Designing a nanobody against Toxin

A phenylalanine on a short strand near the N terminus stands out on the target, Toxin, in a region otherwise made largely of helices rich in arginine, aspartate and leucine.

Target sequence: MNSSFRITPRAASDLRDIAGYTLMTWGRKQRDDYLRELDKRFNWLAENPTRGKPREDIREGYRSYSQGSHVIFYLVRDTCIDIIGVLHQRMDVLSYFDESDQ

Starting nanobody (VHH): QVQLQESGGGLVQPGGSLRLSCAASGFTLSFLFMYWVRQAPEKGLEWVSTIFSNGDFTYYKDSVKGRFTVSRDNAKNTLYLQMNSLKPEDAAQYYCAAGFTDSGTEFDYRGQGTQVTVSS

All structures and binding outcomes here come from prediction, and none has been measured. Residues are numbered sequentially along each chain, not by an antibody scheme. Each candidate makes substitutions in the baseline, the best binder so far, and is compared with it. The first baseline is the starting nanobody, which the model cannot place on the target with confidence.

Owing to Leu29Lys, in CDR1, the complex is predicted to weaken. A hydrophobic side chain becomes a positive one, but neither version has a reliable pose, so contacts cannot explain the result. The baseline is unchanged.

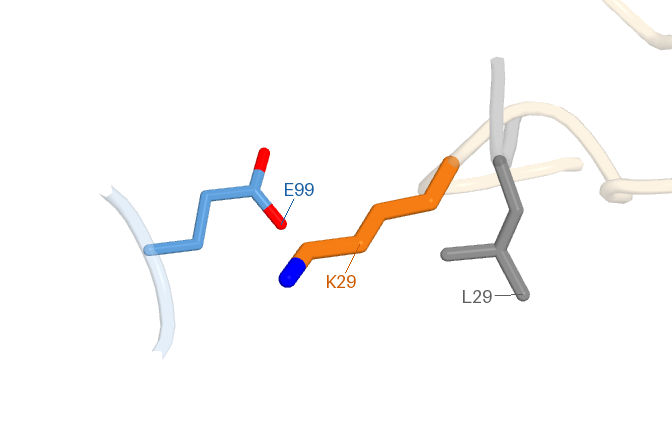
Leu29Lys near target Glu99, with the old binder laid onto the new pose, the old side chain gray, the new one orange and the target blue. In every panel, a dashed line is a polar contact in that particular model; the description keeps to bonds found in a majority of the models.

Predicted affinity for the Leu29Trp/Phe31Met/Phe100Leu variant goes down. These substitutions reshape hydrophobic side chains in CDR1 and CDR3, and the binder still finds no definite position. No single change can be blamed, and none is kept.

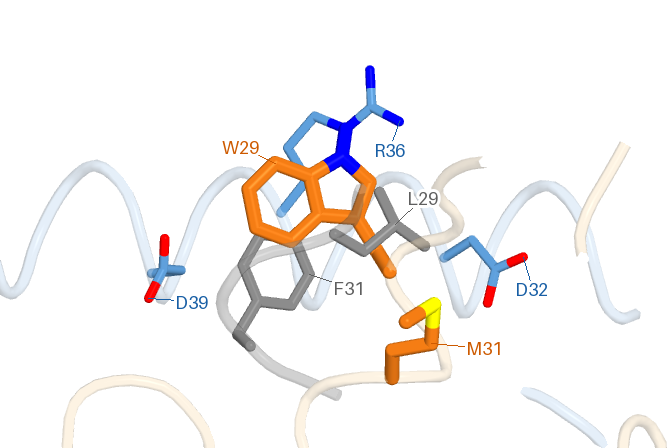
Phe31Met and Leu29Trp near target Asp32, Arg36 and Asp39, with the old binder laid onto the new pose.

For Ser53Gln/Thr101Ser, the model expects binding to rise. A confident pose appears, in which Gln53 of CDR2 hydrogen bonds to the backbone of target Ile7, while Ser101 of CDR3 only grazes target Arg16. Glutamine reaches farther than serine, and its amide plausibly suits the exposed backbone of a strand, although the two changes are not separated here. This candidate becomes the baseline.

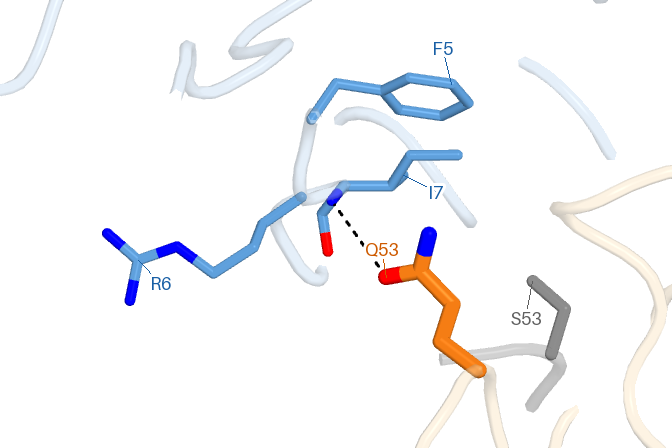
Ser53Gln beside target Phe5, Arg6 and Ile7.

Under Leu29Ser/Gln53Ser/Asn54Thr, the interface is predicted to become much weaker. In the baseline, binder Leu29 rests against target Leu35 and Arg36, binder Gln53 bonds to the strand, and binder Asn54 has no lasting partner. The variant loses its defined pose, perhaps because the serines are too short to replace those contacts. It is dropped.

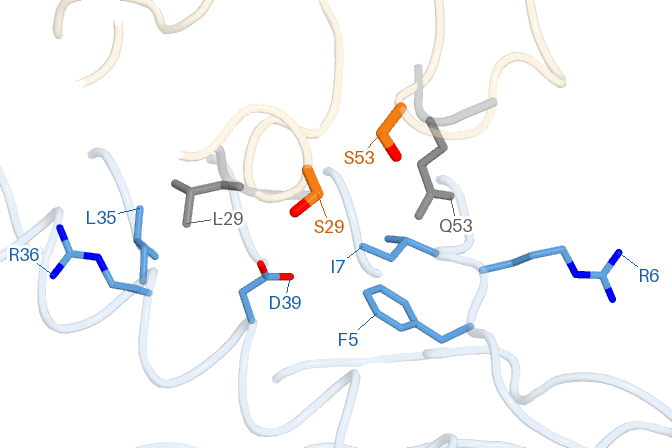
Leu29Ser and Gln53Ser laid onto the earlier pose, with target Phe5, Ile7, Leu35 and Arg36.

Owing to Thr28Ala/Ser30Arg/Phe31Leu, all in CDR1, the modelled complex strengthens. Ala28 lies against target Asp39, which threonine only brushed. Arg30 keeps serine's contact with target Phe5 but trades a hydrogen bond to Asp39 for one to the Phe5 backbone. Leu31 retains target Leu35, Asp39 and Phe42, leaves Ile7 and Leu15, and picks up Phe5.

CDR2 contacts shift as well. Binder Asn54 takes over the bond to the target Ile7 backbone from Gln53 and leans on target Arg6, which also forms a salt bridge with binder Asp56. Binder Phe52 leaves Ile7. The gain may reflect this better fit along the strand, and all three substitutions carry forward.

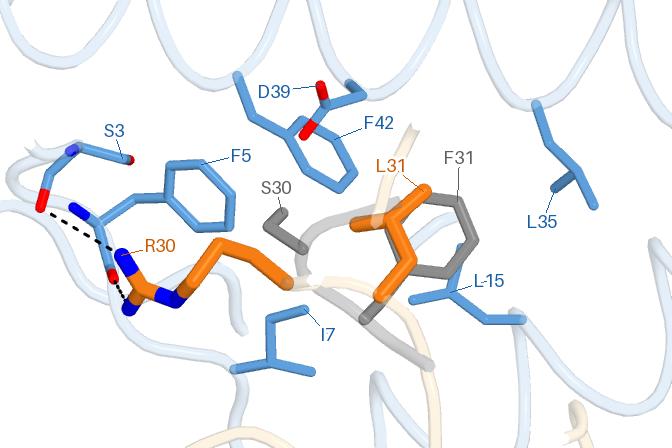
Phe31Leu and Ser30Arg among target Phe5, Ile7, Leu15, Leu35, Asp39 and Phe42.

Predicted affinity for the Gln53Gly/Asn54Tyr variant goes down sharply. Both original CDR2 residues touch target Ile7, with Asn54 also bonding to its backbone and contacting Arg6. The variant cannot be placed reliably. Removing one side chain and replacing a small amide with a ring probably spoils the fit to the strand, and the baseline stands.

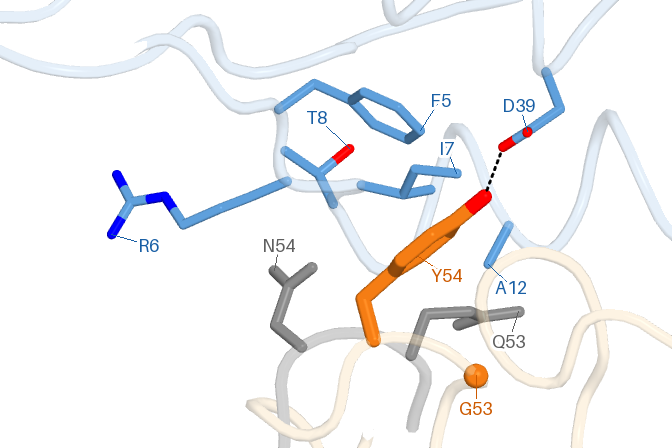
Asn54Tyr and Gln53Gly near target Phe5, Arg6, Ile7 and Thr8.

For Phe27Glu/Arg30Trp/Gln53Met, the model expects binding to fall steeply. Each substitution replaces a contacting residue: Phe27 meets target Asp32 and Arg36, Arg30 holds target Phe5, and Gln53 touches target Ile7. No dependable pose remains. A negative charge near Asp32 or a bulky indole beside the strand could be responsible, but the effects cannot be separated. The candidate is discarded.

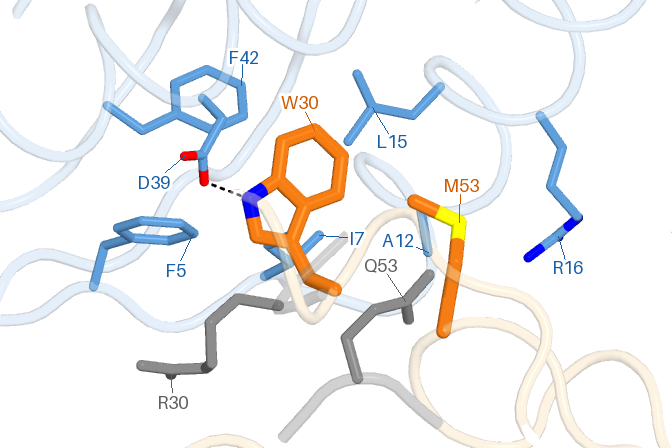
Arg30Trp and Gln53Met near target Phe5, Ile7, Asp39 and Phe42.

Under Asp102Glu, in CDR3, the interface is expected to become stronger. Aspartate forms a salt bridge with target Arg16, whereas the longer glutamate has no persistent target contact. The contacts therefore do not explain the gain. Glu102 joins the baseline.

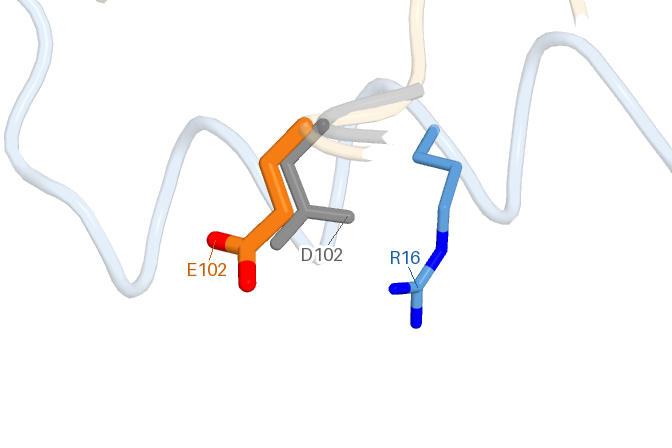
Asp102Glu beside target Arg16.

Owing to Ala28Thr/Leu31Ile/Phe52Tyr, the predicted complex weakens. Thr28 adds a hydrogen bond to its contact with target Asp39. Ile31 keeps leucine's partners and adds target Leu35, which binder Phe27 also reaches, while Tyr52 loses phenylalanine's contact with target Pro9. Added contacts evidently need not mean a better fit, and the baseline is retained.

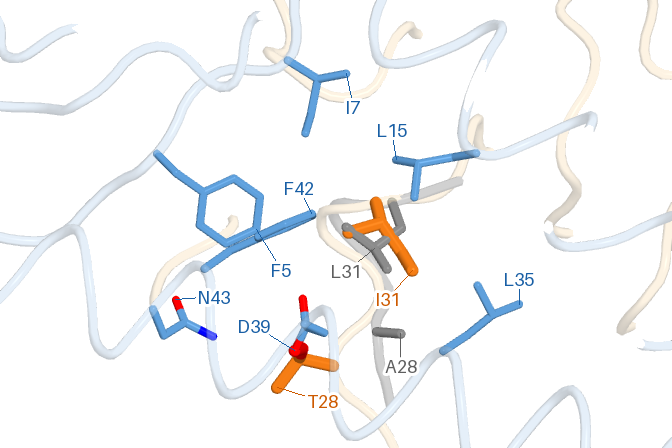
Leu31Ile and Ala28Thr among target Phe5, Leu15, Leu35, Asp39 and Phe42.

Predicted affinity for the single Ala28Thr variant goes down. Alanine's packing against target Asp39 gives way to a hydrogen bond, while binder Arg30 gains a bond to target Asn43 and binder Leu31 reaches target Leu35. These contacts offer no clear reason for the decline. Alanine stays in the baseline.

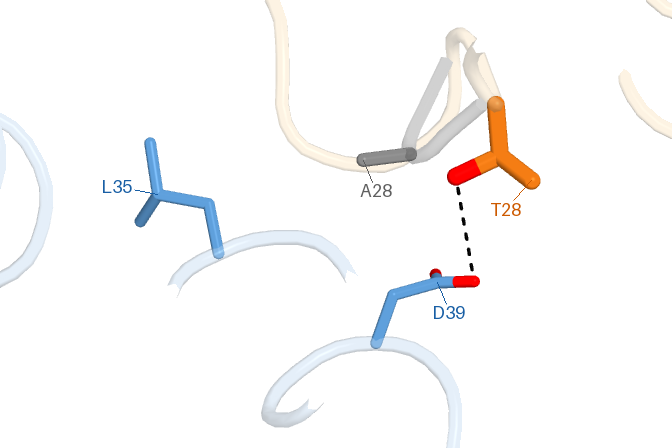
Ala28Thr beside target Leu35 and Asp39.

For Thr58Lys, the model expects binding to hold about level. Neither side chain at this CDR2 position engages the target steadily, which probably explains why the added charge matters little. The substitution is not adopted.

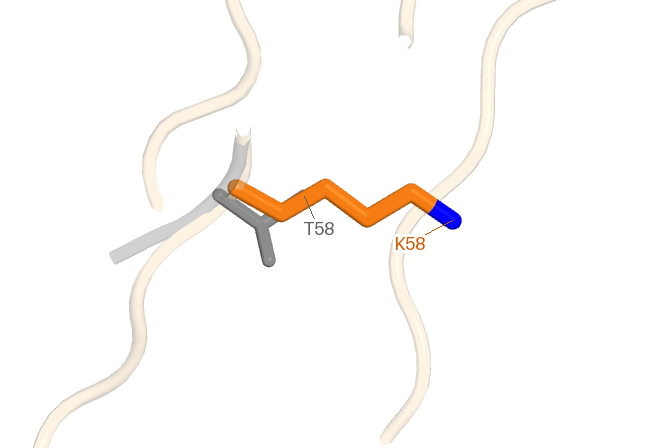
Thr58Lys, with no target residue close enough to be drawn.

Under Ala28Thr/Leu29Phe/Phe57Thr, the computed interface becomes stronger. Thr28 now nestles against target Leu35 and Arg36 as well as Asp39, and binder Leu31 gains Leu35. Position 29 has no stable target contact before or after, Thr57 gives up target Pro9, and binder Phe27 leaves target Asp32 and Arg36. Since Ala28Thr alone is unfavorable, the benefit depends on one or both companions, perhaps through a change in how the loops sit. All three enter the baseline.

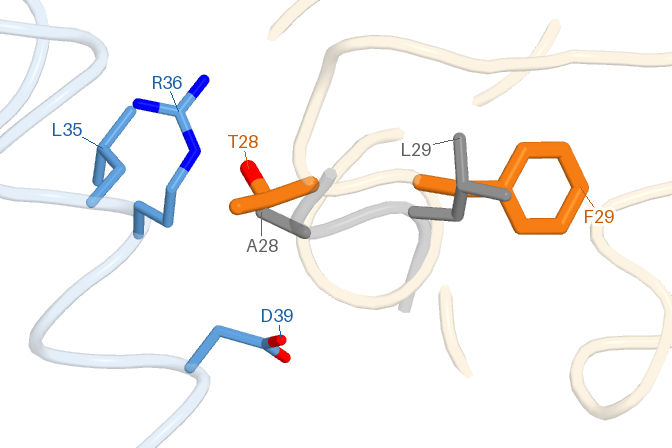
Ala28Thr and Leu29Phe near target Leu35, Arg36 and Asp39.

With Ser101Thr/Tyr109His, in CDR3, the complex is predicted to stay about as strong as before. Threonine touches target Arg16 just as serine does. His109 loses tyrosine's hydrogen bonds to target Arg31 and Asp32 and only skims target Arg28, suggesting that those bonds contribute little or that Thr101 compensates. The baseline does not change.

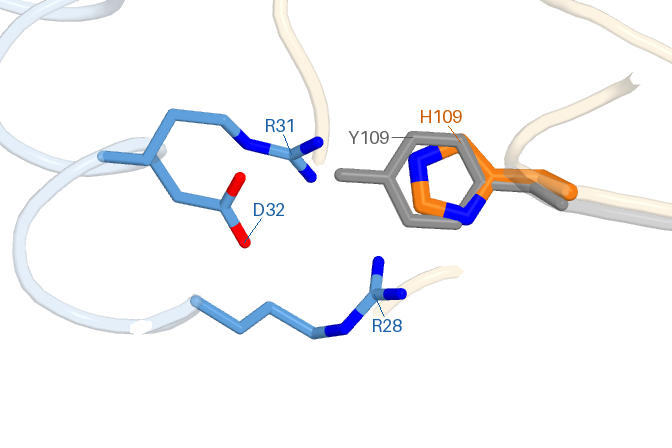
Tyr109His beside target Arg28, Arg31 and Asp32.

Predicted affinity for the Asn54Trp/Asp56Trp variant goes far down. Large indoles replace both the amide that bonds to the target Ile7 backbone and the carboxylate that pairs with target Arg6, and the pose becomes uncertain. This stretch of strand appears to prefer compact polar partners. Neither substitution is kept.

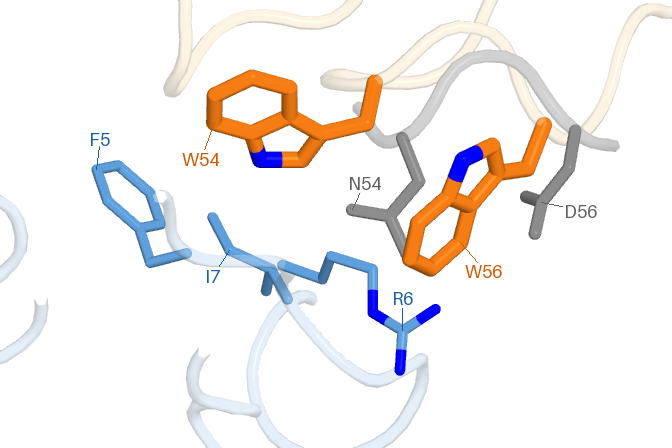
Asn54Trp and Asp56Trp beside target Phe5, Arg6 and Ile7.

For Leu31Tyr, the model expects binding to fall greatly. Leucine sits in a mostly hydrophobic pocket formed by target Phe5, Leu15, Leu35, Asp39 and Phe42, and this one change leaves no convincing pose. Phenylalanine fits here in an earlier baseline, so ring size alone is an incomplete explanation. Tyrosine's hydroxyl may be hard to accommodate or costly to bury. Leucine stays.

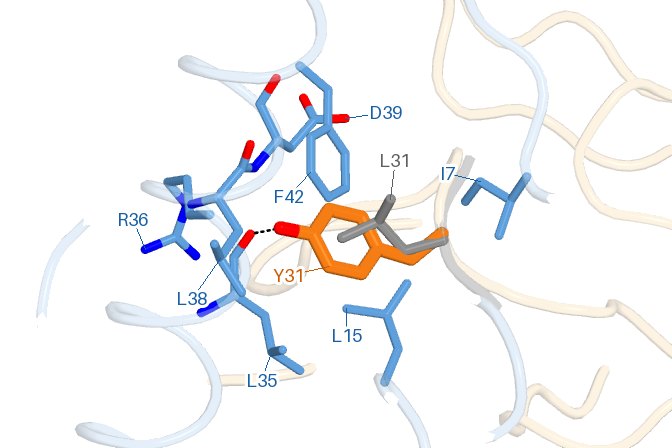
Leu31Tyr among target Ile7, Leu15, Leu35, Leu38, Asp39 and Phe42.

Under Arg30Ser/Leu31Ile/Gly104Pro, the interface is predicted to become far weaker. Ser30 still touches target Phe5 but lacks arginine's hydrogen bonds to Ser3 and the Phe5 backbone. Ile31 gains target Ile7 while losing Leu35 and Asp39, and binder Phe33 leaves target Ala12. Neither residue at 104 holds a target contact, though proline could restrict CDR3. A loosened CDR1 is a plausible cause, and the candidate is dropped.

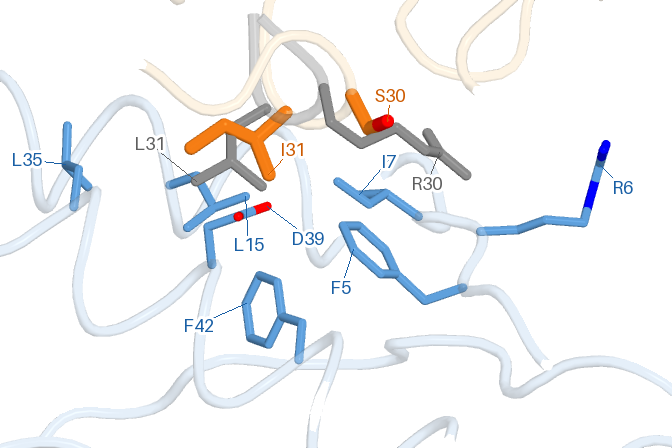
Leu31Ile and Arg30Ser among target Phe5, Ile7, Leu15, Leu35, Asp39 and Phe42.

Owing to Asp108Trp, in CDR3, the modelled complex weakens. Salt bridges with target Arg28 and Arg31 are exchanged for packing against target Ala19, Arg31 and Leu35. Binder Phe100 moves from target Leu35 to Leu15, and binder Phe33 and Ser101 lose target Ala12 and Arg16, respectively. Hydrophobic bulk seems a poor replacement for charge pairing here, so aspartate remains.

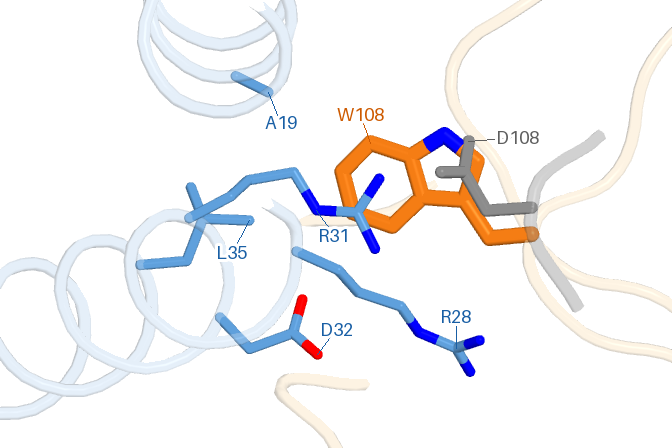
Asp108Trp near target Ala19, Arg28, Arg31 and Leu35.

Predicted affinity for the Asn54Phe/Phe100Ile variant goes down heavily. In the baseline, Asn54 bonds to the target strand and Phe100 spreads over target Arg16, Ala19, Arg31 and Leu35. The variant has no settled pose. A phenylalanine side chain cannot hydrogen bond like an amide, and isoleucine lacks a broad flat face, so either change could be responsible. Both are rejected.

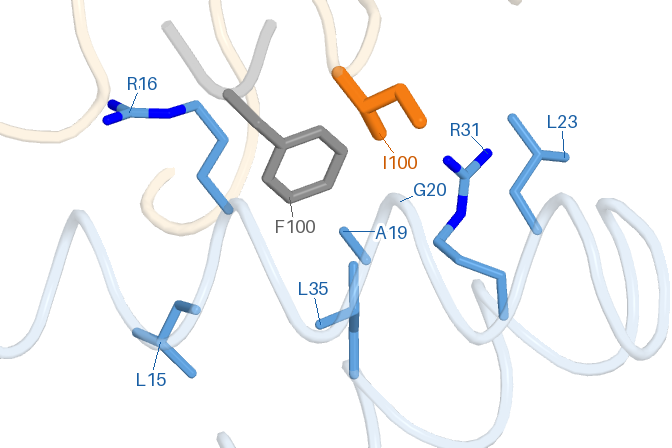
Phe100Ile among target Leu15, Arg16, Ala19, Arg31 and Leu35.

The best design overall is the baseline established by Ala28Thr/Leu29Phe/Phe57Thr. Relative to the start it carries Leu29Phe/Ser30Arg/Phe31Leu/Ser53Gln/Phe57Thr/Thr101Ser/Asp102Glu, with position 28 back at threonine. Its interface is modelled with confidence, and it is predicted to bind far better than the starting nanobody.

Final sequence: QVQLQESGGGLVQPGGSLRLSCAASGFTFRLLFMYWVRQAPEKGLEWVSTIFQNGDTTYYKDSVKGRFTVSRDNAKNTLYLQMNSLKPEDAAQYYCAAGFSESGTEFDYRGQGTQVTVSS

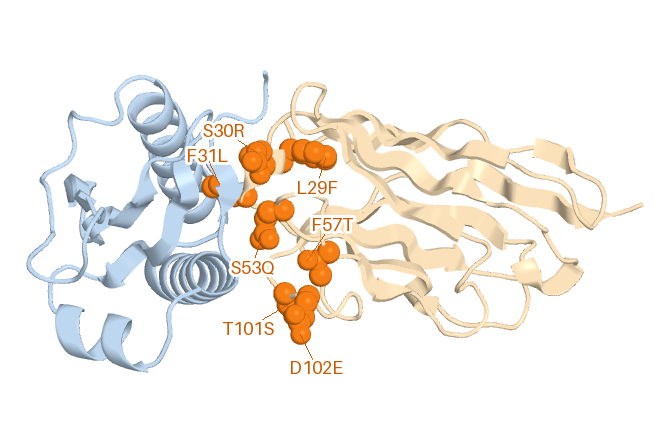
The whole final complex, with the target pale blue, the binder pale orange and side chains that differ from the start as orange spheres.

The predictions favor a binder that fills the target's hydrophobic pocket while hydrogen bonding along the neighboring strand. In CDR1, that means leucine at 31 for the pocket and a long hydrogen bond donor, arginine, at 30 for target Ser3 and Phe5. Thr28 is favored over alanine only alongside Phe29 and Thr57. In CDR2, the preferred residues are the amides Gln53 and Asn54 against target Ile7, with acidic Asp56 opposite target Arg6. In CDR3, they are aromatic Phe100 across the helices and acidic Asp108 facing target Arg28 and Arg31, while glutamate is preferred to aspartate at 102 for no evident reason.

The predictions argue against tyrosine at binder position 31 and tryptophan at 108, each tested alone. They also disfavor aromatic rings at 54 and 56 and the loss of Arg30, Gln53 or Phe100, although that evidence comes from combined substitutions and is less certain for any one position.